Side-chain requirements of an antibody Fv at a response regulator surface

A protein surface that mixes acidic, basic and aromatic side chains asks a binder to cover nonpolar patches without stranding the charges beside them. The target here, a response regulator receiver protein from Dethiosulfovibrio, presents such a surface across helices, strands and loops. All structures and binding effects below are model predictions, and experiments could show otherwise.

Target sequence: MTRVMVVDDDLSVCATLVAFLEDCGYEVYSFNSGESAYEWIRTNRVDVAVVDLRLPAMSGDRLILNMRELLPDLPCVIYTGSPDFDPGSQYVELENVPVFRKPLVDLTVLLDEIEALSQEVSSHGVDHGSGR

Starting Fv: VH: EVQLVESGGGLVQPGGSLRLSCAASGYTFKNYYINWVRQAPGKGLEWVGDIDYDGSTINYNQNFKDRFTISRDKSKNTAYLQMNSLRAEDTAVYYCARLGYDEETDEWTSYWGQGTLVTVSS VL: DIQMTQSPSSLSASVGDRVTITCRASESLNIFGIDSLNWFQQKPGKAPKLLIYSGSRLQSGVPSRFSGSGSGTDFTLTISSLQPEDFATYYCHQYDLLSVAFGQGTKVEIK

Co-folded model of the target and the binder:
């Protein structure tokens, strides 16, 4: 079962995404801060992360970089209300991260991207190295 | 409440095999790893390995990877530690544990079984 | 593999003493300002109990006399005023998706 992480400090956005993705057959884990998401991913695997750019105390793009220290190939999507965000402008490592703008009239566009990204993870596998 | 119960320990001769079980109960099958940790009498804790909740990822302490196999049965909420070619130094209490950040309590937690004793002796 | 070294291996102290235990990791445990270092307490015949996680965060229900400090490779567990129930063995523990290790333990005996 594909595991999706959702990180967004807006409780209604999280509730909407969780309900939508669970109805589509995903196992969903949601967090309202970058810190709680990061503490959780230290010890848990996910297949795709959907990350709000604006989080309390840290930016979502910085969170993605740090999660990828633990899961180097973690597929990520930025879901943001910021109209002019370019993921590669601050961090070149993120230039290929898909960006979706809130609000989405049709959440199936986000679903299609999540499904495509999760199939990439399955074909490449995950290697945690020695000792883990 | 999360509960873990180990079983399957006992006396076994050197060279023998034993399978330990870790039965989990409560609302426990969220995305946590089940860990096996052992403790020889009077000694420290030694990590043996772990398994993802769906069995897709299994990691071993390299000292055990050629003799021990970790598996799980999701339908029974149970993880297993298969130990082969047992030696006297494998005598220990074997714990299973769930370690990690708990999104429901918003903090790191640990849940441990009470352990099961394995004695390897002639 | 990350090696975790605790010091001292054992100590004796009186009730009320301040006790410090150190743990050194062979590599930095810090990622994103967060250290993947935990402290456990274990009493004879019992499973370990989590005291401190992420280097310095106190687990709910743990008395405030316990504190964790340090970062990167060097960590300290402090018991500010030792109580009779603190007689136990203490372990540092590294745990994340990349590695898992325990220190060898520090036995605290009450004098």
């Amino acid at each position: 079962m594909t595991r999706v992480m959702v990180v967004d400090d807006d409780l209604s956005v999280c509730a909407t995404l969780v309900a939508f993705l669970e109805d589509c057959g995903y196992e969903v884990y949601s967090f309202n801060s970058g810190e709680s998401a990061y503490e959780w991913i230290r010890t848990n695997r996910v297949d795709v992360a959907v990350v709000d750019l604006r989080l309390p105390a840290m930016s979502g793009d910085r969170l993605i970089l740090n999660m990828r220290e633990l899961l180097p190939d973690l597929p990520c999507v930025i879901y943001t209300g910021s109209p002019d965000f370019d993921p590669g402008s601050q961090y070149v490592e993120l230039e290929n991260v898909p960006v979706f703008r809130k609000p989405l009239v049709d959440l199936t566009v986000l679903l299609d991207e999540i499904e495509a990204l999760s199939q990439e993870v399955s074909s490449h596998g995950v290697d945690h190295g020695s000792g883990r | 409440e999360v509960q873990l119960v180990e079983s399957g320990g006992g006396l076994v001769q050197p060279g023998g095999s034993l399978r330990l079980s870790c039965a989990a109960s409560g609302y426990t099958f969220k995305n946590y790893y089940i860990n096996w940790v052992r403790q020889a009498p009077g000694k420290g804790l030694e990590w043996v390995g772990d398994i993802d909740y769906d069995g897709s990822t299994i990691n071993y302490n390299q000292n055990f990877k050629d003799r021990f196999t970790i598996s799980r049965d999701k339908s029974k909420n149970t993880a297993y530690l298969q130990m082969n070619s047992l030696r006297a130094e494998d005598t220990a209490v074997y714990y299973c544990a769930r370690l990690g950040y708990d999104e429901e309590t918003d903090e790191w937690t640990s849940y441990w079984g009470q352990g099961t004793l394995v004695t390897v002796s002639s | 593999d990350i090696q975790m070294t605790q010091s001292p291996s054992s100590l004796s102290a009186s009730v009320g003493d301040r006790v410090t235990i150190t743990c050194r990791a062979s590599e930095s445990l810090n990622i994103f300002g967060i250290d993947s270092l935990n402290w456990f307490q274990q009493k004879p015949g019992k499973a370990p109990k989590l005291l401190i996680y992420s280097g310095s965060r106190l687990q709910s229900g743990v008395p405030s006399r316990f504190s964790g400090s340090g970062s990167g490779t060097d960590f300290t567990l402090t018991i500010s005023s030792l109580q009779p129930e603190d007689f136990a063995t203490y372990y540092c523990h590294q745990y994340d998706l990349l590695s898992v290790a325990f220190g060898q333990g520090t036995k605290v005996e009450i004098k």

Binder residues carry the prefix VH or VL, and residues without a prefix belong to the target. Numbering is sequential along each chain and follows no antibody scheme. Each design is made from and compared with the baseline, the best design so far, which is initially the starting Fv.

With VH N59→D + VH Y101→M, modelled binding moves downward from the baseline. In the baseline, VH N59 in CDR-H2 rests against R132, and VH Y101 in CDR-H3 lies against S36, E39 and W40. The variant cannot be placed reliably on the target. A flexible methionine may replace the flat ring poorly, but the two effects cannot be separated, and neither mutation is kept.

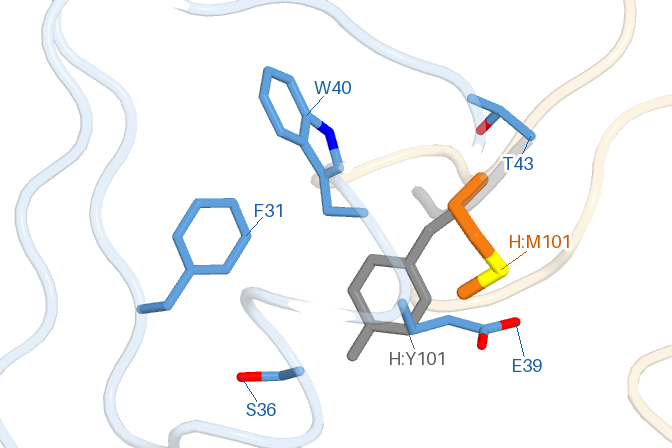
VH Y101→M is shown near S36, E39 and W40, with the old side chain gray, the new one orange and target residues blue. These views use one predicted model apiece and draw its polar contacts as dashes; the text counts only contacts that most of the models share.

For VL L98→Y, predicted binding deteriorates relative to the baseline. The leucine in CDR-L3 makes a nonpolar contact with L70, whereas the tyrosine variant has no dependable pose. The larger, hydroxyl-bearing ring may not fit this edge of the site. Leucine stays.

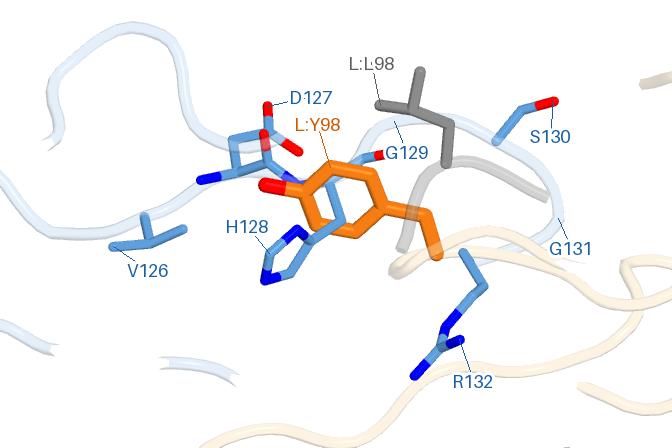
VL L98→Y is shown near target residues V126 to R132, with the variant laid onto the earlier design's pose.

Against the baseline, VH Y53→R + VH G100→R is predicted to be the stronger binder. VH Y53 in CDR-H2 leans on R3; the arginine replacing it forms a salt bridge with E27, despite sitting near the like charge of R3. In CDR-H3, VH G100 only grazes T43, while VH R100 hydrogen-bonds to N44. The light chain also adjusts, gaining hydrogen bonds from VL S36 to R42 and VL Y95 to E39 while losing some packing. The new polar contacts plausibly outweigh the repulsion, and both mutations enter the baseline.

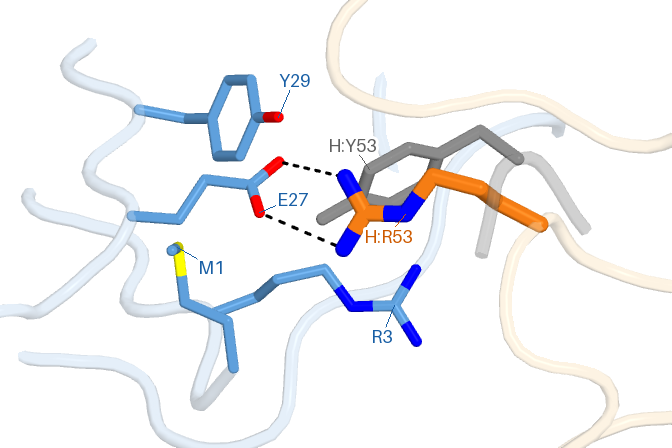
VH Y53→R is shown with R3, E27 and Y29.

Following VH D52→E + VL F32→L, the Fv is expected to bind more tightly than the baseline. Either acid at VH 52 pairs with R3 and lies against R45, and either side chain at VL 32, in CDR-L1, contacts Y38, M58, R62 and N66. Nearby, VL R57 gains a salt bridge with E39 and the VH N31 backbone hydrogen-bonds to Y29. Since the mutated residues keep their partners, the gain may reflect a better fit. Both are carried forward.

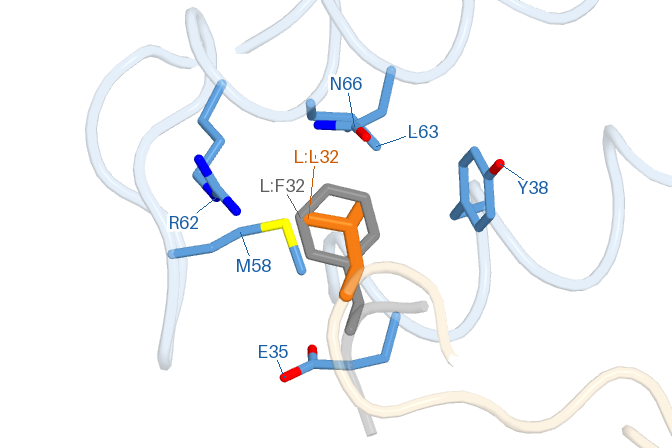
VL F32→L is shown with Y38, M58, R62 and N66.

In predicted binding, VL I34→V + VL S54→A underperforms the baseline. The shorter valine in CDR-L1 still meets E35 and E39 but no longer reaches Y38. Alanine in CDR-L2 lacks the hydroxyl through which VL S54 hydrogen-bonds to E39, and VH N31 also loses its hydrogen bond to R3. Either trimmed side chain could be responsible, and both mutations are dropped.

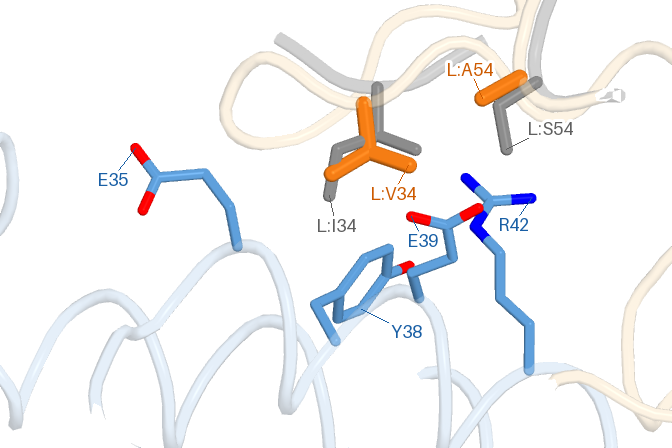
VL I34→V + VL S54→A is shown with E35, Y38, E39 and R42.

After VH N31→L + VH Y33→H, modelled binding moves neither clearly up nor down. In CDR-H1, VH N31 hydrogen-bonds to R3, Y29 and R45, and VH Y33 lies against T43 and N44. Neither replacement holds a lasting contact with the target. The contacts do not explain why these losses cost so little, and the baseline stands.

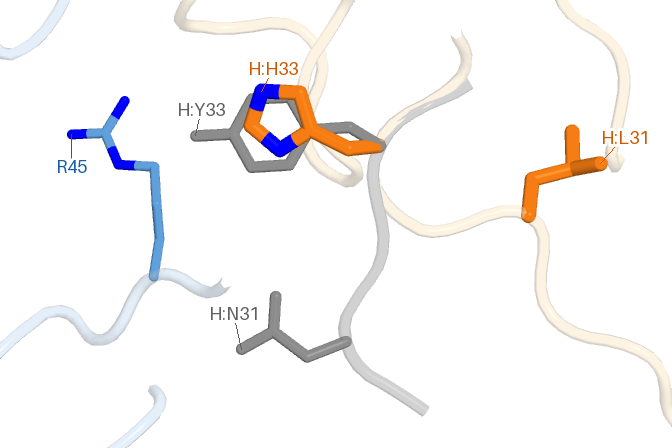
VH N31→L + VH Y33→H is shown near R45, with the old binder laid onto the new pose.

For VH E103→I, predicted binding deteriorates sharply. This CDR-H3 glutamate lies against Y29, F31 and W40 and hydrogen-bonds to W40. With isoleucine, no reliable pose emerges. Aromatic neighbors might seem to invite a hydrophobic residue, but this spot appears to need the reach or hydrogen-bond acceptor that glutamate supplies. The mutation is discarded.

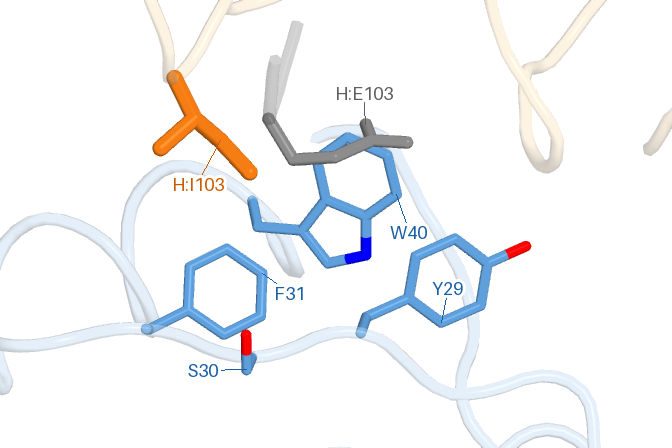
VH E103→I is shown with Y29, F31 and W40.

Against the baseline, VH E52→F + VL L32→F is predicted to be much the weaker binder. VH F52 touches R3 and R45 but cannot form the salt bridge to R3, and VH N31 loses its hydrogen bonds to R3 and Y29. VL F32 keeps Y38, M58 and N66 while exchanging R62 for E35. Either ring could account for the decline, and neither is kept.

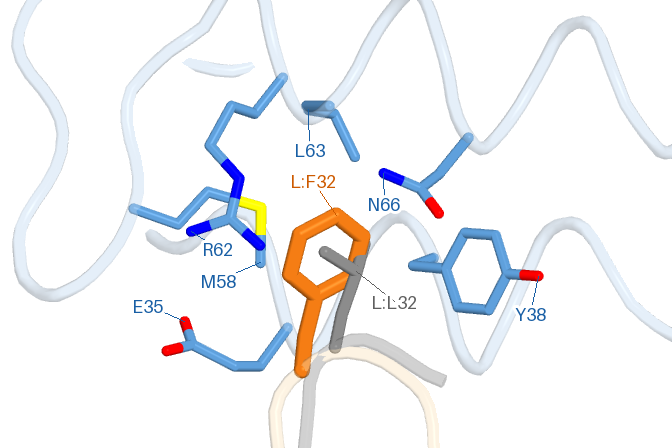
VL L32→F is shown with E35, Y38, M58, R62 and N66.

Following VH E103→P + VL I31→L, the Fv is expected to bind far less tightly. The baseline has VH E103 bonded to W40 and VL I31, in CDR-L1, against Y38, R42 and N66; the variant has no well-defined placement. Proline removes the carboxylate and constrains the loop. This agrees with the isoleucine result at VH 103, although the light-chain mutation may contribute. Both are set aside.

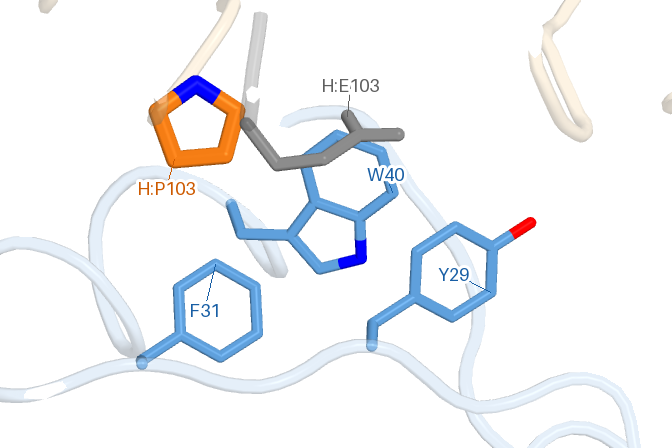
VH E103→P is shown with Y29, F31 and W40.

In predicted binding, VH K30→R + VH Y101→N underperforms the baseline by a wide margin. VH K30 in CDR-H1 only brushes Y29, whereas VH Y101 covers E39 and W40 and hydrogen-bonds to T43 through the backbone. The variant's position on the target is uncertain. Loss of the ring is the likelier cause, though it is not isolated here, and the baseline is unchanged.

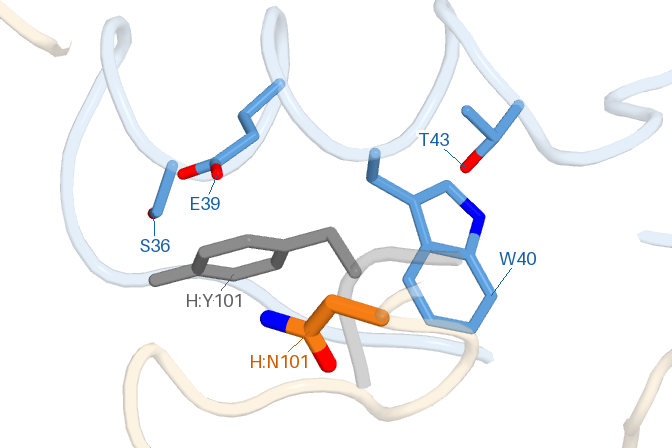
VH Y101→N is shown with E39, W40 and T43.

With VH R100→G + VL I31→S, modelled binding probably moves downward. Glycine gives up the hydrogen bond to N44 and only skims T43. Serine hydrogen-bonds to Y38 and N66, both of which the isoleucine packs against, but loses contact with R42. The hydrogen bond from VH N31 to R3 also disappears. The new polar contacts seem not to repay these losses, and neither mutation is retained.

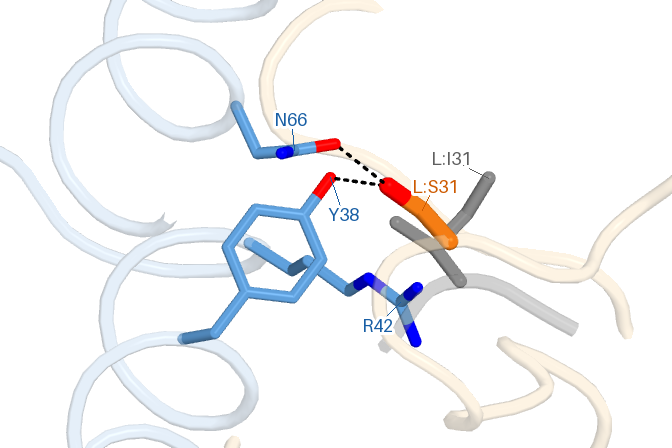
VL I31→S is shown with Y38, R42 and N66.

For VL L32→F alone, predicted binding deteriorates sharply. Leucine touches Y38, M58, R62 and N66, and phenylalanine here loses Y38. Other phenylalanine designs keep that contact, so a poorer overall fit of the rigid ring is the more consistent interpretation. This reversal suggests that leucine contributes substantially to the earlier gain from VH D52→E + VL F32→L, and it stays.

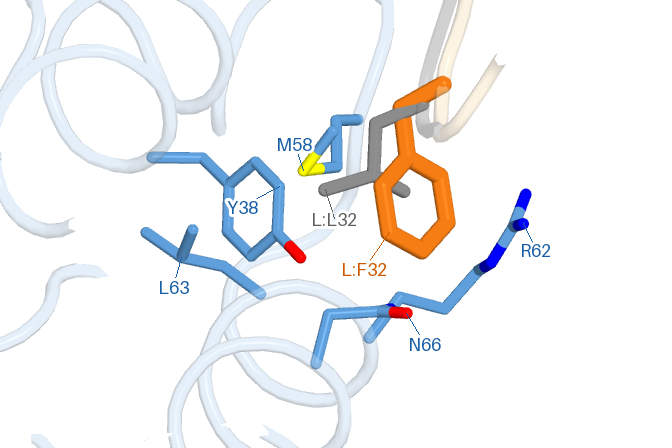
VL L32→F is shown with Y38, M58, R62 and N66.

Against the baseline, VH R53→A + VH Y101→R is predicted to be a far weaker binder. Alanine cannot make the salt bridge to E27, and arginine replaces the ring that covers E39 and W40. Although an arginine could in principle pair with E39, the model finds no convincing pose. The cost cannot be divided between the mutations, and both are dropped.

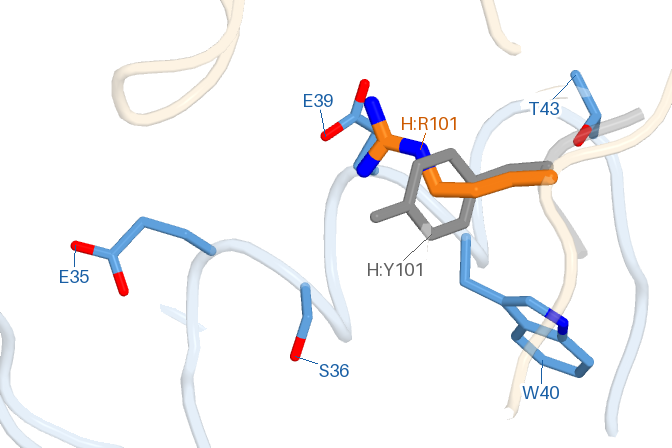
VH Y101→R is shown with E39, W40 and T43, with the variant laid onto the earlier design's pose.

Following VH F29→Y + VH R100→I, the Fv is expected to bind less tightly. Either ring at VH 29, in CDR-H1, makes only glancing contact with E27 and Y29. VH I100 loses the arginine's hydrogen bond to N44 and finds no stable partner. Backbone hydrogen bonds from VH N31 to Y29 and VH Y101 to T43 also vanish, while VH W108 gains contacts with E39 and R42. The loops may be seated less well, and the baseline is retained.

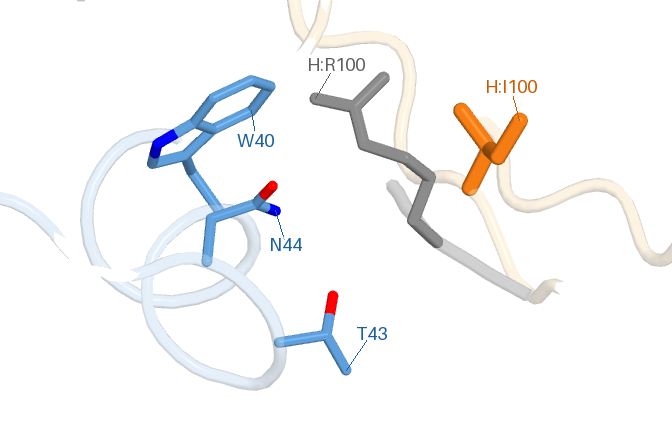
VH R100→I is shown with W40, T43 and N44.

In predicted binding, VL S54→T + VL L97→I underperforms the baseline. Threonine touches E39 without the serine's hydrogen bond, and the salt bridge from VL R57 to E39 is lost, although VH W108 gains a hydrogen bond there. In CDR-L3, isoleucine preserves the backbone hydrogen bond and packing with R42 but loses T43 and L71. Both replacements branch close to the backbone, which may spoil the fit. Neither is kept.

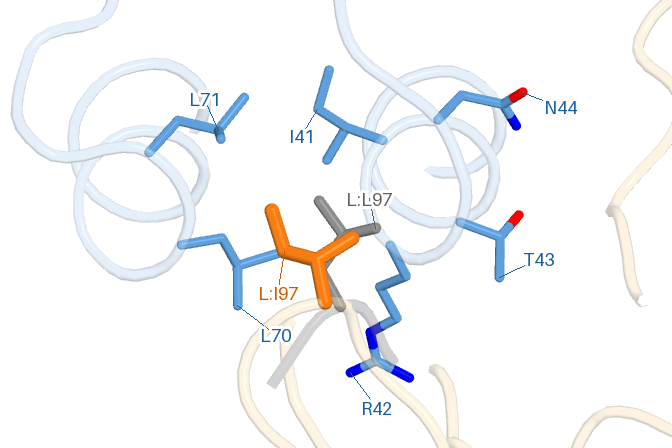
VL L97→I is shown with R42, T43 and L71.

After VH Y101→D, modelled binding moves steeply downward. The tyrosine's contacts with E39, W40 and T43 give way to a complex with no reliable pose. Aspartate could be repelled by E39, but methionine, asparagine and arginine also appear in designs with weaker predicted binding, so the missing ring is the explanation that fits them all. Tyrosine remains.

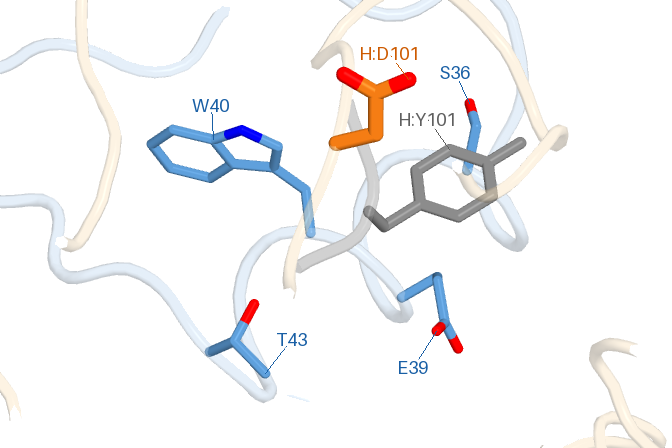
VH Y101→D is shown with E39, W40 and T43.

For VH W108→L, predicted binding improves. The CDR-H3 tryptophan rests on T43, which leucine scarcely reaches. VH N31 gains hydrogen bonds to N44 and, through the backbone, to E27, while VH R100 loses its bond to N44. The benefit therefore seems indirect, with the smaller side chain perhaps letting the heavy chain settle differently. This design becomes the baseline.

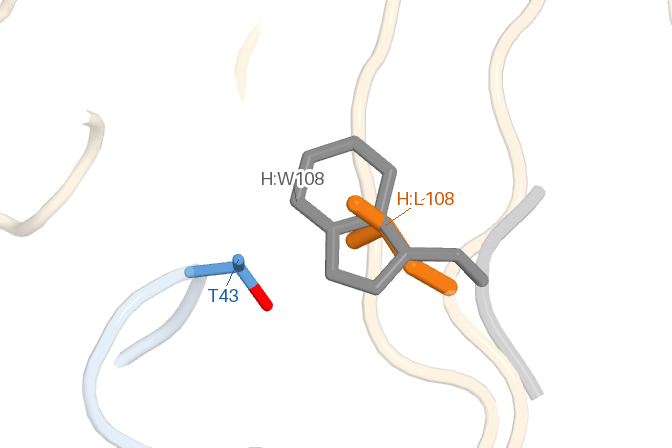
VH W108→L is shown with T43.

The best design overall combines VH D52→E + VH Y53→R + VH G100→R + VH W108→L + VL F32→L. It has a confidently modelled interface and is predicted to bind far better than the starting Fv.

Final Fv: VH: EVQLVESGGGLVQPGGSLRLSCAASGYTFKNYYINWVRQAPGKGLEWVGDIERDGSTINYNQNFKDRFTISRDKSKNTAYLQMNSLRAEDTAVYYCARLRYDEETDELTSYWGQGTLVTVSS VL: DIQMTQSPSSLSASVGDRVTITCRASESLNILGIDSLNWFQQKPGKAPKLLIYSGSRLQSGVPSRFSGSGSGTDFTLTISSLQPEDFATYYCHQYDLLSVAFGQGTKVEIK

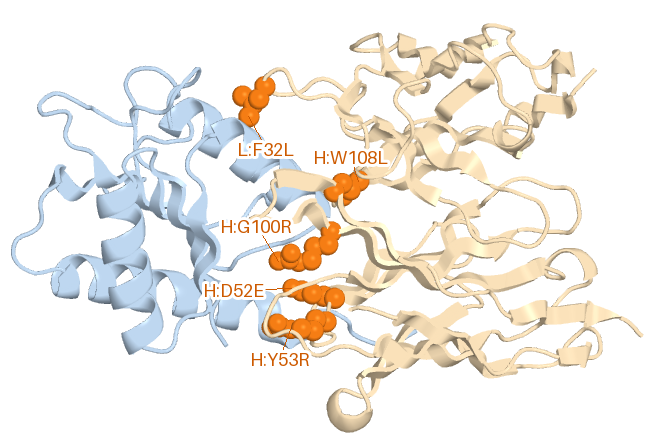
The final complex is shown with the target pale blue, the binder pale orange and side chains that differ from the start as orange spheres.

The predictions favor a binder that meets W40 and its neighbors with a tyrosine at VH 101 and a hydrogen-bonding glutamate at VH 103. They also favor leucine over phenylalanine at VL 32, against Y38, M58, R62 and N66; leucine over tyrosine at VL 98, beside L70; and leucine over tryptophan at VH 108, near T43. Each of these preferences is supported by a single-mutation design.

Paired mutations give less certain support to an acid at VH 52 facing R3, an arginine at VH 53 reaching E27, and a serine hydroxyl at VL 54 for E39. The same holds for isoleucines at VL 31 and VL 34 around Y38 and leucine at VL 97 against R42, T43 and L71. Arginine is favored at VH 100, though its hydrogen bond to N44 appears dispensable, and VH 31 and VH 33 tolerate the one paired replacement tried. The modelled site argues chiefly against removing the ring at VH 101, replacing the acid at VH 103 with a nonpolar residue, and placing bulky aromatics where leucine already fits.